Tuning a minibinder against a Fulvivirga DUF6265 family protein

The starting design is a 67-residue minibinder that sits with its second, third and fourth strands against a DUF6265 family protein from Fulvivirga. All structures and outcomes here are computed predictions, not assay results.

Target: MKATNSIGTIMAAAISFFLINPVSAQEKEFNIDNYQWLVGHWIGDGFGGVSEELWAPPVDGVMMGMYRNVQNGKVSFYELINLSKEGMRLKHFKSDLVAWEDKEEMVKFELLDFDDNTLVFDALKIYKVDIDNIKMELRLNNKGEIKIETFQFARQK

Starting design: MRIVEYTADELDEILDKGSNVQMFELNINGELRWAAFFIDEDGDTQFLRSMDSDPDPDTFKVVVDDD

In silico complex, binder last:
Amino acid sequence: MKATNSIGTIMAAAISFFLINPVSAQEKEFNIDNYQWLVGHWIGDGFGGVSEELWAPPVDGVMMGMYRNVQNGKVSFYELINLSKEGMRLKHFKSDLVAWEDKEEMVKFELLDFDDNTLVFDALKIYKVDIDNIKMELRLNNKGEIKIETFQFARQK
Amino acid sequence: MRIVEYTADELDEILDKGSNVQMFELNINGELRWAAFFIDEDGDTQFLRSMDSDPDPDTFKVVVDDD
Repeated sequence: MKATNSIGTIMAAAISFFLINPVSAQEKEFNIDNYQWLVGHWIGDGFGGVSEELWAPPVDGVMMGMYRNVQNGKVSFYELINLSKEGMRLKHFKSDLVAWEDKEEMVKFELLDFDDNTLVFDALKIYKVDIDNIKMELRLNNKGEIKIETFQFARQK
Repeated sequence: MRIVEYTADELDEILDKGSNVQMFELNINGELRWAAFFIDEDGDTQFLRSMDSDPDPDTFKVVVDDD
């Protein structure tokens, strides 16, 4: 409705009345080094099987990760993942390393928000529960029915 | 990888025979496409995705893996 227009107009007018210059908000800066808690080896659940992730330390602003899903003792698929200020980019692979996406295609999760313990993407949320436990929430859409697939990962030694 | 055309009914039948069916809206190169992951009757992983973001409800062009 018109609520968004009212907020913008009111704030600008109120600030100008008390101040000669309008107040500008500082935008927070994404820093991949703040997410080194993700580095390591993680085992969890998801998709009715076993989920595994490995994350390497950042290099040149990018963390690389791997995902492996295991169903009934058999590798179902892999992912190779880049995480950066541009969001998350990944491709899926069969257990024989044949990619599902075309060679120039990739899946993208766009970064929407973050804080020290949390990364929020358009269809995925990752957050640190503690140093040895992280949680991921993936939005699914089953013919219009929205559900959240939750992955609870524990750090492996 | 190949493209197969399914009617909505054919696609529903395939998904109904699978297990661990998960359906997604995936952003592939800036376009939202639906996708499905499931375990088929033989215990093999299948991954399907649409060719476009607004599939015709009567037919779907779906990318499938070659065996």

The binder's second strand makes backbone hydrogen bonds with target N141 and K108, and the loop after it grips target E104 to M106. Binder F24, F37 and F47 cover a hydrophobic patch that includes target F47, F77, W100 and L140. Both chains have an F47; mutations always refer to the binder.

Trial 1 is M23E/F47Y. Binder M23 bonds through its backbone to target N141 and rests against N142 and K143, while binder F47 lies on target W100. The pair is predicted to be binding-neutral. The pose shifts, E23 keeps only the contact with target N142, and Y47 stays on W100. Neither mutation is kept.

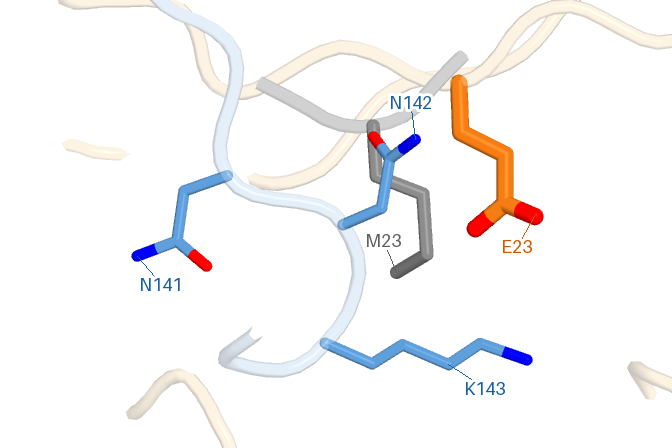
M23E beside target N141, N142 and K143, with the old side chain gray, the new one orange and target residues blue. These views use one predicted model apiece and draw its polar contacts as dashes; only those that persist from model to model count as bonds in the text.

Trial 2 is M23E/E25D/R49F. Besides M23, this replaces binder E25, which leans on target N141, and R49, which hydrogen-bonds to target W100's backbone and pairs with E105. The modelled complex is likely no tighter or looser, so the starting design stays. E23 only grazes the target, D25 adds a hydrogen bond to target N141, and F49 lies against target W100 and E101. Gains and losses may cancel.

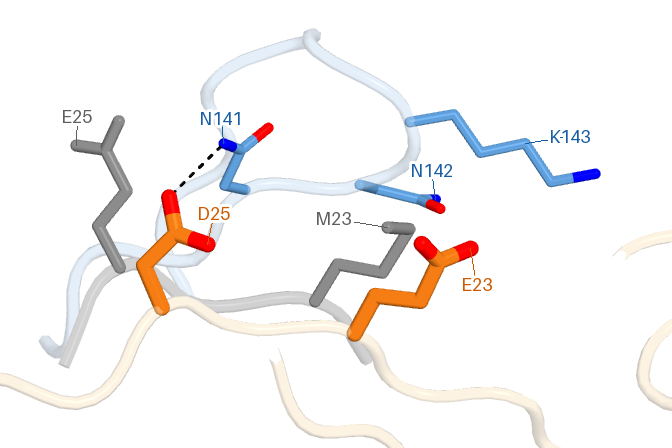
M23E and E25D near target N141, N142 and K143.

Trial 3 is N20L/Q22L/L26N. Binder N20 hydrogen-bonds to target Q71 and the backbone of target F47, Q22 touches that same phenylalanine, and L26 meets target V107. The prediction is that this severely impairs binding, and it is dropped. No reliable pose emerges. Leucine cannot make N20's side-chain bonds and asparagine is a poor partner for valine, but any of the three could be responsible.

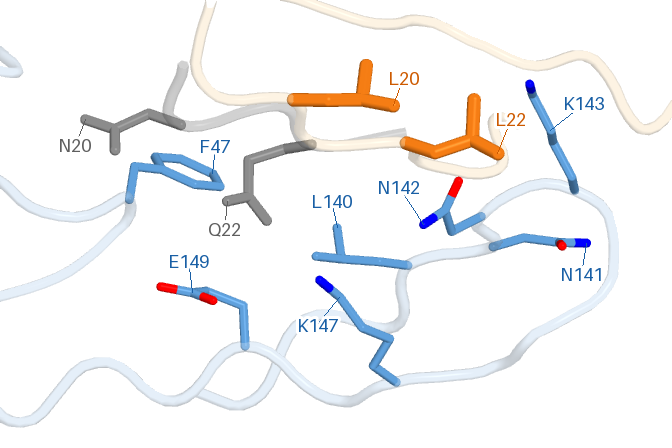
Q22L and N20L laid onto the earlier pose, near target F47, L140 and N142.

Trial 4 is M23T/F47A, changing the binder's contacts with target N141 to K143 and with W100. Against the starting design, the variant is at a predicted disadvantage and is discarded. Its placement is uncertain. Alanine plausibly leaves W100 uncovered, though the threonine may contribute.

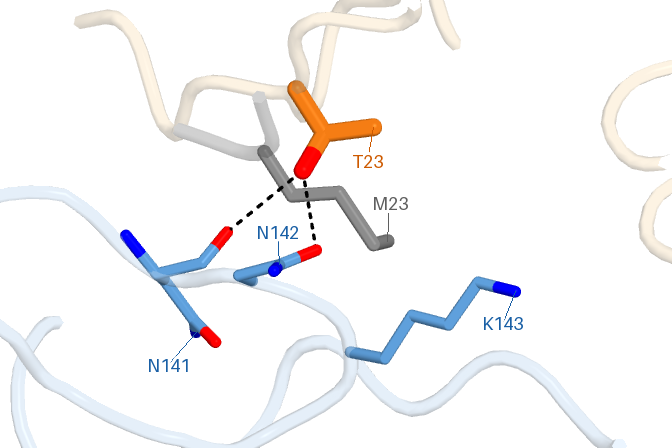
M23T with target N141, N142 and K143.

For trial 5, let's talk about M23Q, which alone replaces the methionine lying against target N142 and K143. It doesn't change predicted binding and is not kept. Q23 retains just the backbone bond to target N141, suggesting that methionine's packing adds little.

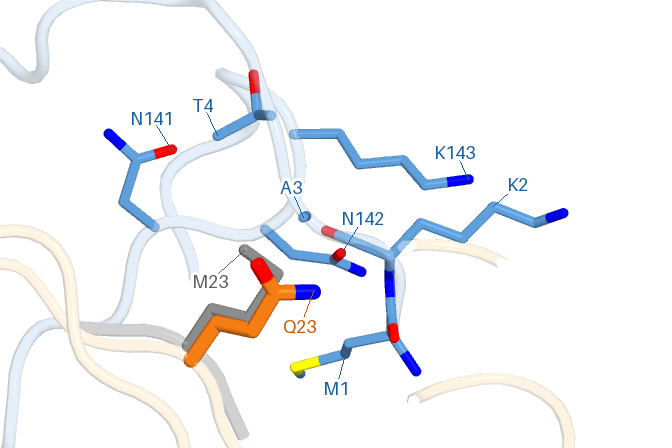
M23Q with target residues including N141, N142 and K143.

Trial 6 is N27A/D44G. Binder N27 touches target K108 and bonds to its backbone, and D44 forms a salt bridge with target K74. This is a predicted loss for binding and is dropped. The variant docks without confidence. Glycine removes the charge and may loosen the strand, while alanine offers K108 less surface.

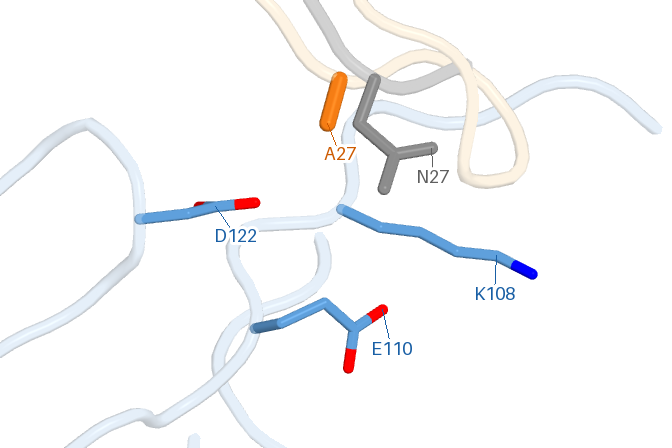
N27A near target K108, E110 and D122.

Trial 7 is N27A/F37Y, again trimming the neighbor of target K108 and also changing binder F37, which nestles against target F47 and F77. The modelled complex is likely looser than the starting one, which stays. There is no dependable pose. N27A is shared with trial 6 and so is a suspect, but a hydroxyl in this hydrophobic patch could also be costly.

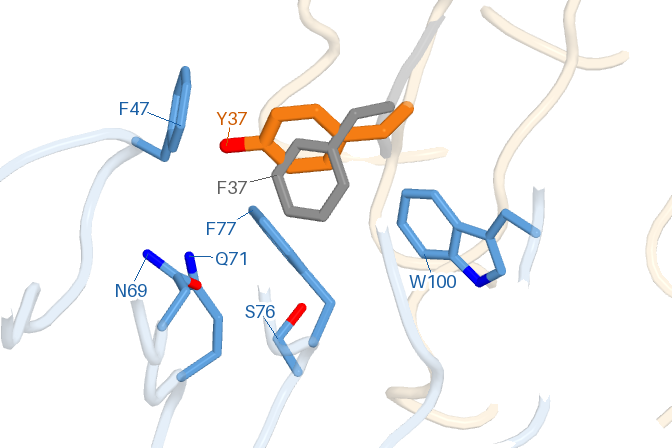
F37Y laid onto the earlier pose, among target F47, N69, Q71, S76, F77 and W100.

Trial 8 is E25D/F47Y, at the binder residues resting on target N141 and W100. In the prediction it improves binding, becoming the best design so far. D25 gains a hydrogen bond to N141, and Y47 remains on W100. The shorter acid may sit better against the asparagine, but both mutations appeared in neutral combinations earlier, so neither gets sole credit.

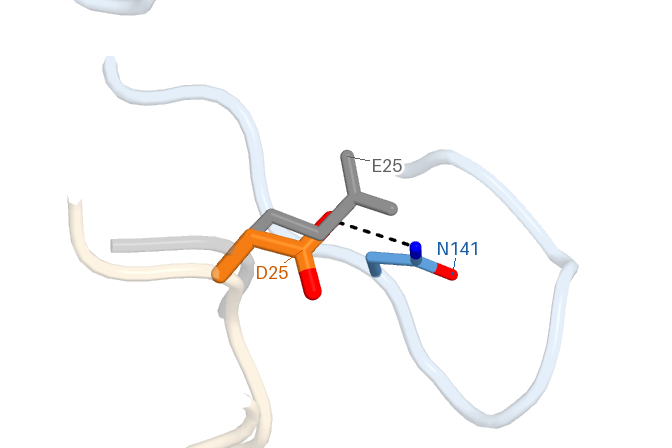
E25D beside target N141.

Trial 9 is Q22N, shortening the binder side chain that touches target F47. Against the best design so far, the predicted advantage goes to the variant, and it is carried forward. N22 touches the same ring, so the contacts don't explain the gain.

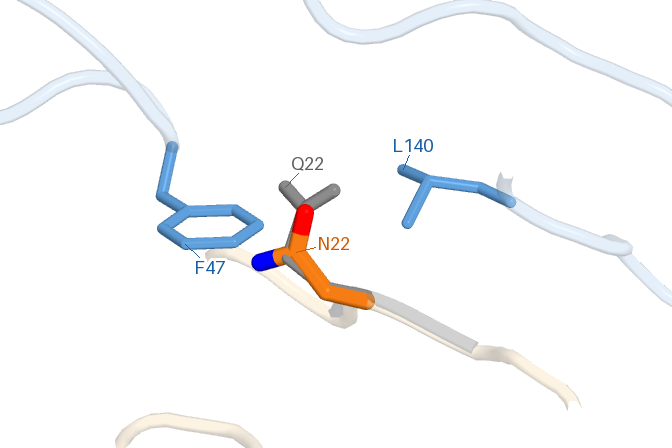
Q22N with target F47 and L140.

Trial 10 brings us to Y47P/V64E. Binder Y47 covers target W100, while V64 has no lasting target contact. The pair badly hurts predicted binding and is discarded. No trustworthy pose is found. Proline removes the ring and a backbone hydrogen-bond donor mid-strand, making it the likelier cause, although V64E could also disturb the fold.

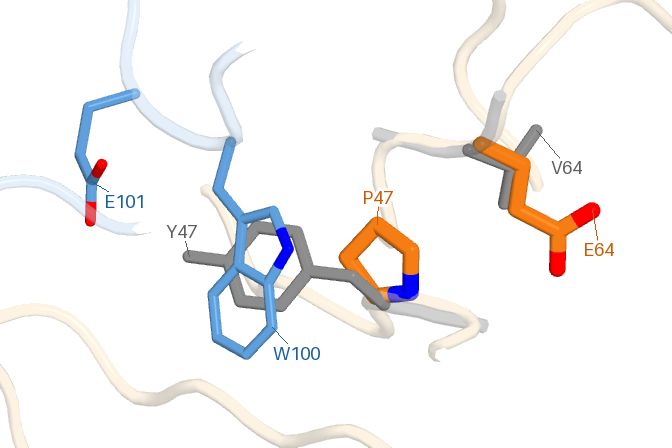
Y47P and V64E, with target W100 and E101.

Trial 11 is N22D/Y47F/R49M. Binder N22 touches target F47, Y47 touches target W100, and R49 now pairs with target D102 and E105. The set is a large predicted loss and is not kept. The pose shifts, D22 lands near the like charge of target E149, and M49 has no stable contact, while binder F47 stays on W100. Repulsion and lost salt bridges are both plausible causes.

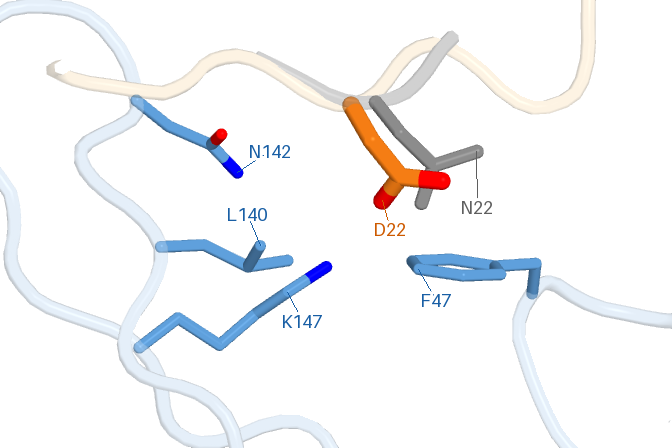
N22D near target F47, L140, N142 and K147.

Trial 12 is M23E/M51K. Binder M23 still sits along target N141 to K143, and loop residue M51 makes no consistent contact. The modelled complex is likely tighter, making this the best design so far. In a shifted pose, E23 forms a salt bridge with target K143 and adds a backbone bond to N142, while K51 pairs with target D102 and E105. Matching charges at both sites probably helps, though M23E made no such bridge in trials 1 and 2.

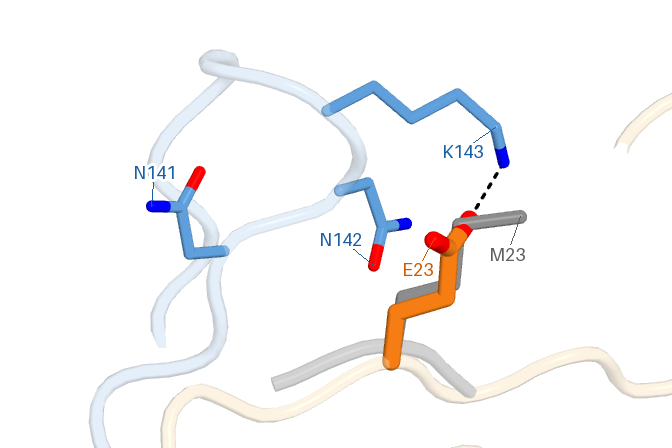
M23E beside target N141, N142 and K143.

Trial 13 is D12S/N29H. Binder D12 pairs with target K143, and N29 touches target E105 and hydrogen-bonds to the backbones of E104 and M106. The computed effect is to impair binding sharply, so both are dropped. S12 keeps a hydrogen bond to K143 without the charge, and H29 merely touches E105. Losing asparagine's backbone grip looks important, but it is not tested separately.

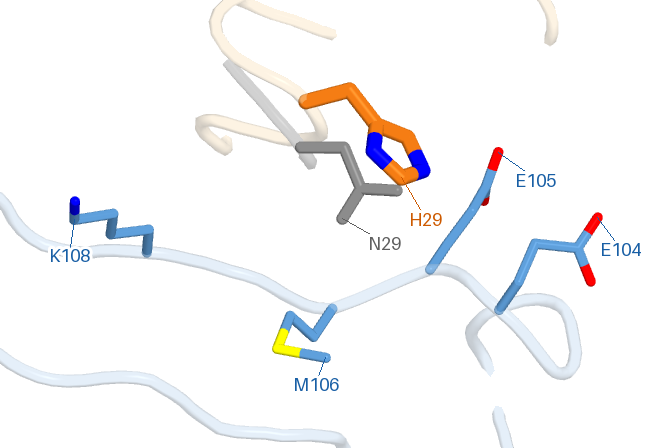
N29H with target E104, E105, M106 and K108.

Trial 14 is E23M/D25L/D65N. These binder acids respectively pair with target K143, hydrogen-bond to N141 and pair with K94. The predicted advantage lies heavily with the best design so far, which stays. M23 and L25 still touch the target, but those polar links are gone, and N65 only brushes target A99 and W100. Packing alone apparently cannot replace them.

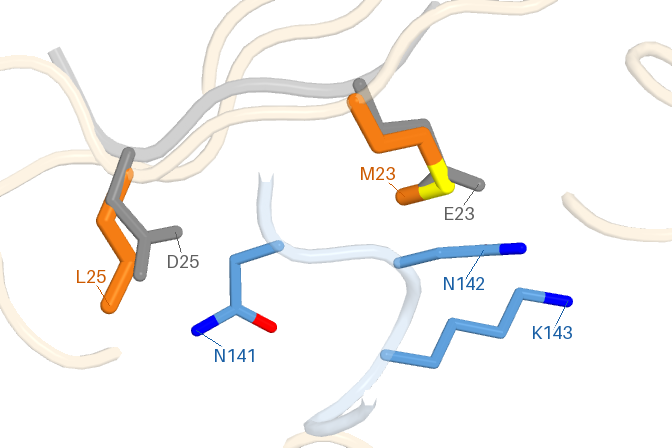
E23M and D25L along target N141, N142 and K143.

For trial 15, consider Y6R, on the binder's first strand, where the tyrosine has no regular target contact. It leaves predicted binding about the same and is not kept. Arginine finds no partner either, which probably explains the tie.

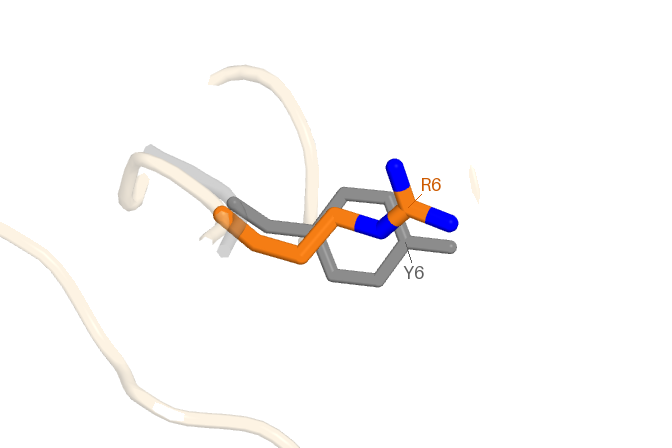
Y6R, with no target residue close enough to draw.

Trial 16 is R49L. Binder R49 lies against target W100, hydrogen-bonds to its backbone and pairs with D102. The mutation is a predicted loss and is dropped. L49 touches only target E101, so this acidic loop seems to prefer arginine's charge and reach. Phenylalanine may have been tolerated in trial 2 because it still covered W100, or because other mutations compensated.

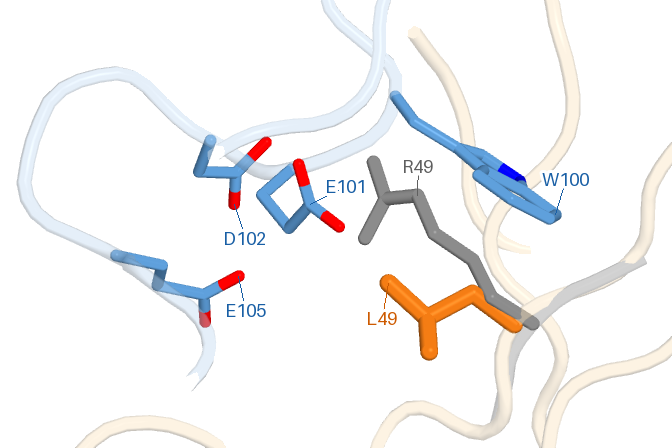
R49L near target W100, E101, D102 and E105.

Trial 17 is I3T/T45S/Y47M. Binder I3 has no persistent target contact, and T45 hydrogen-bonds to target S76. Y47 by now bonds to the backbone of S76 and touches target F77, K94 and W100. The modelled complex is likely tighter, and all three mutations are kept. T3 stays clear of the target, S45 preserves the S76 bond, and M47 fits against target F77, H92 and W100. Binder L26 also reaches W100. Flexible methionine may suit this pocket, but the credit cannot be divided.

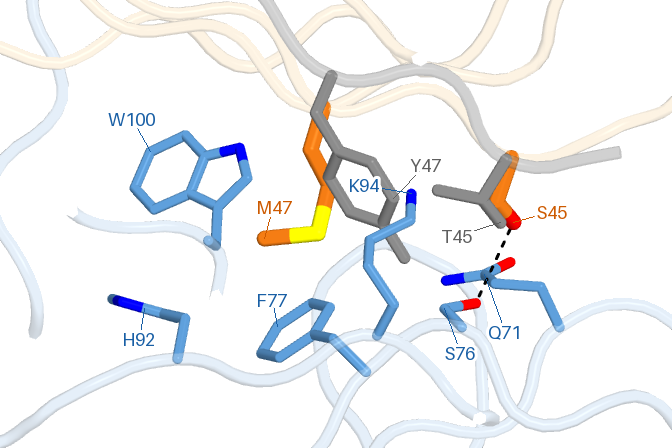
Y47M and T45S among target Q71, S76, F77, H92, K94 and W100.

That design is the overall best, with a confidently modelled interface and far better predicted binding than the start. It carries I3T/Q22N/M23E/E25D/T45S/F47M/M51K.

Final design: MRTVEYTADELDEILDKGSNVNEFDLNINGELRWAAFFIDEDGDSQMLRSKDSDPDPDTFKVVVDDD

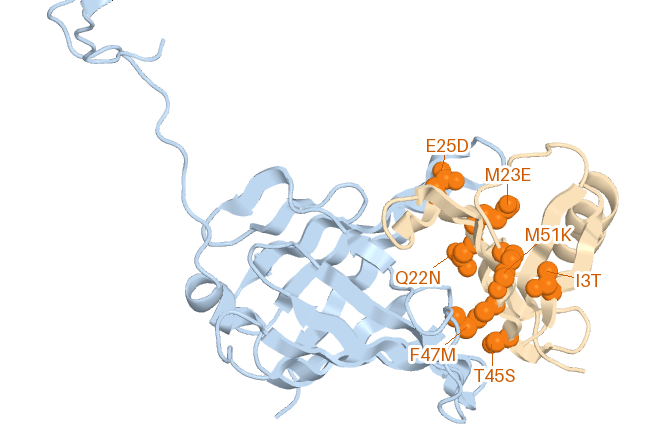
The final complex, with the target pale blue, the binder pale orange and side chains that differ from the start as orange spheres.

The predictions favor a hydrophobic center: binder F24, L26 and F37, plus methionine or an aromatic residue at 47, covering target F47, F77, W100, V107 and L140. Around it they favor backbone bonds from binder positions 23, 27 and 29, with asparagine at 22, 27 and 29, aspartate at 25 facing target N141, and a small hydroxyl side chain at 45 facing target S76.

They also favor complementary charges: binder acids at 12 and 23 for target K143 and at 65 for target K94, and binder R49 and K51 for the acidic loop around target D102 and E105. Of these preferences, only N22 and R49 are supported by a single mutation that changes the outcome. The predictions argue against leucine at binder position 49 and, from combined mutations only, against alanine or proline at 47, an acid at 22, and stripping the polar groups that grip the target's backbone and lysines.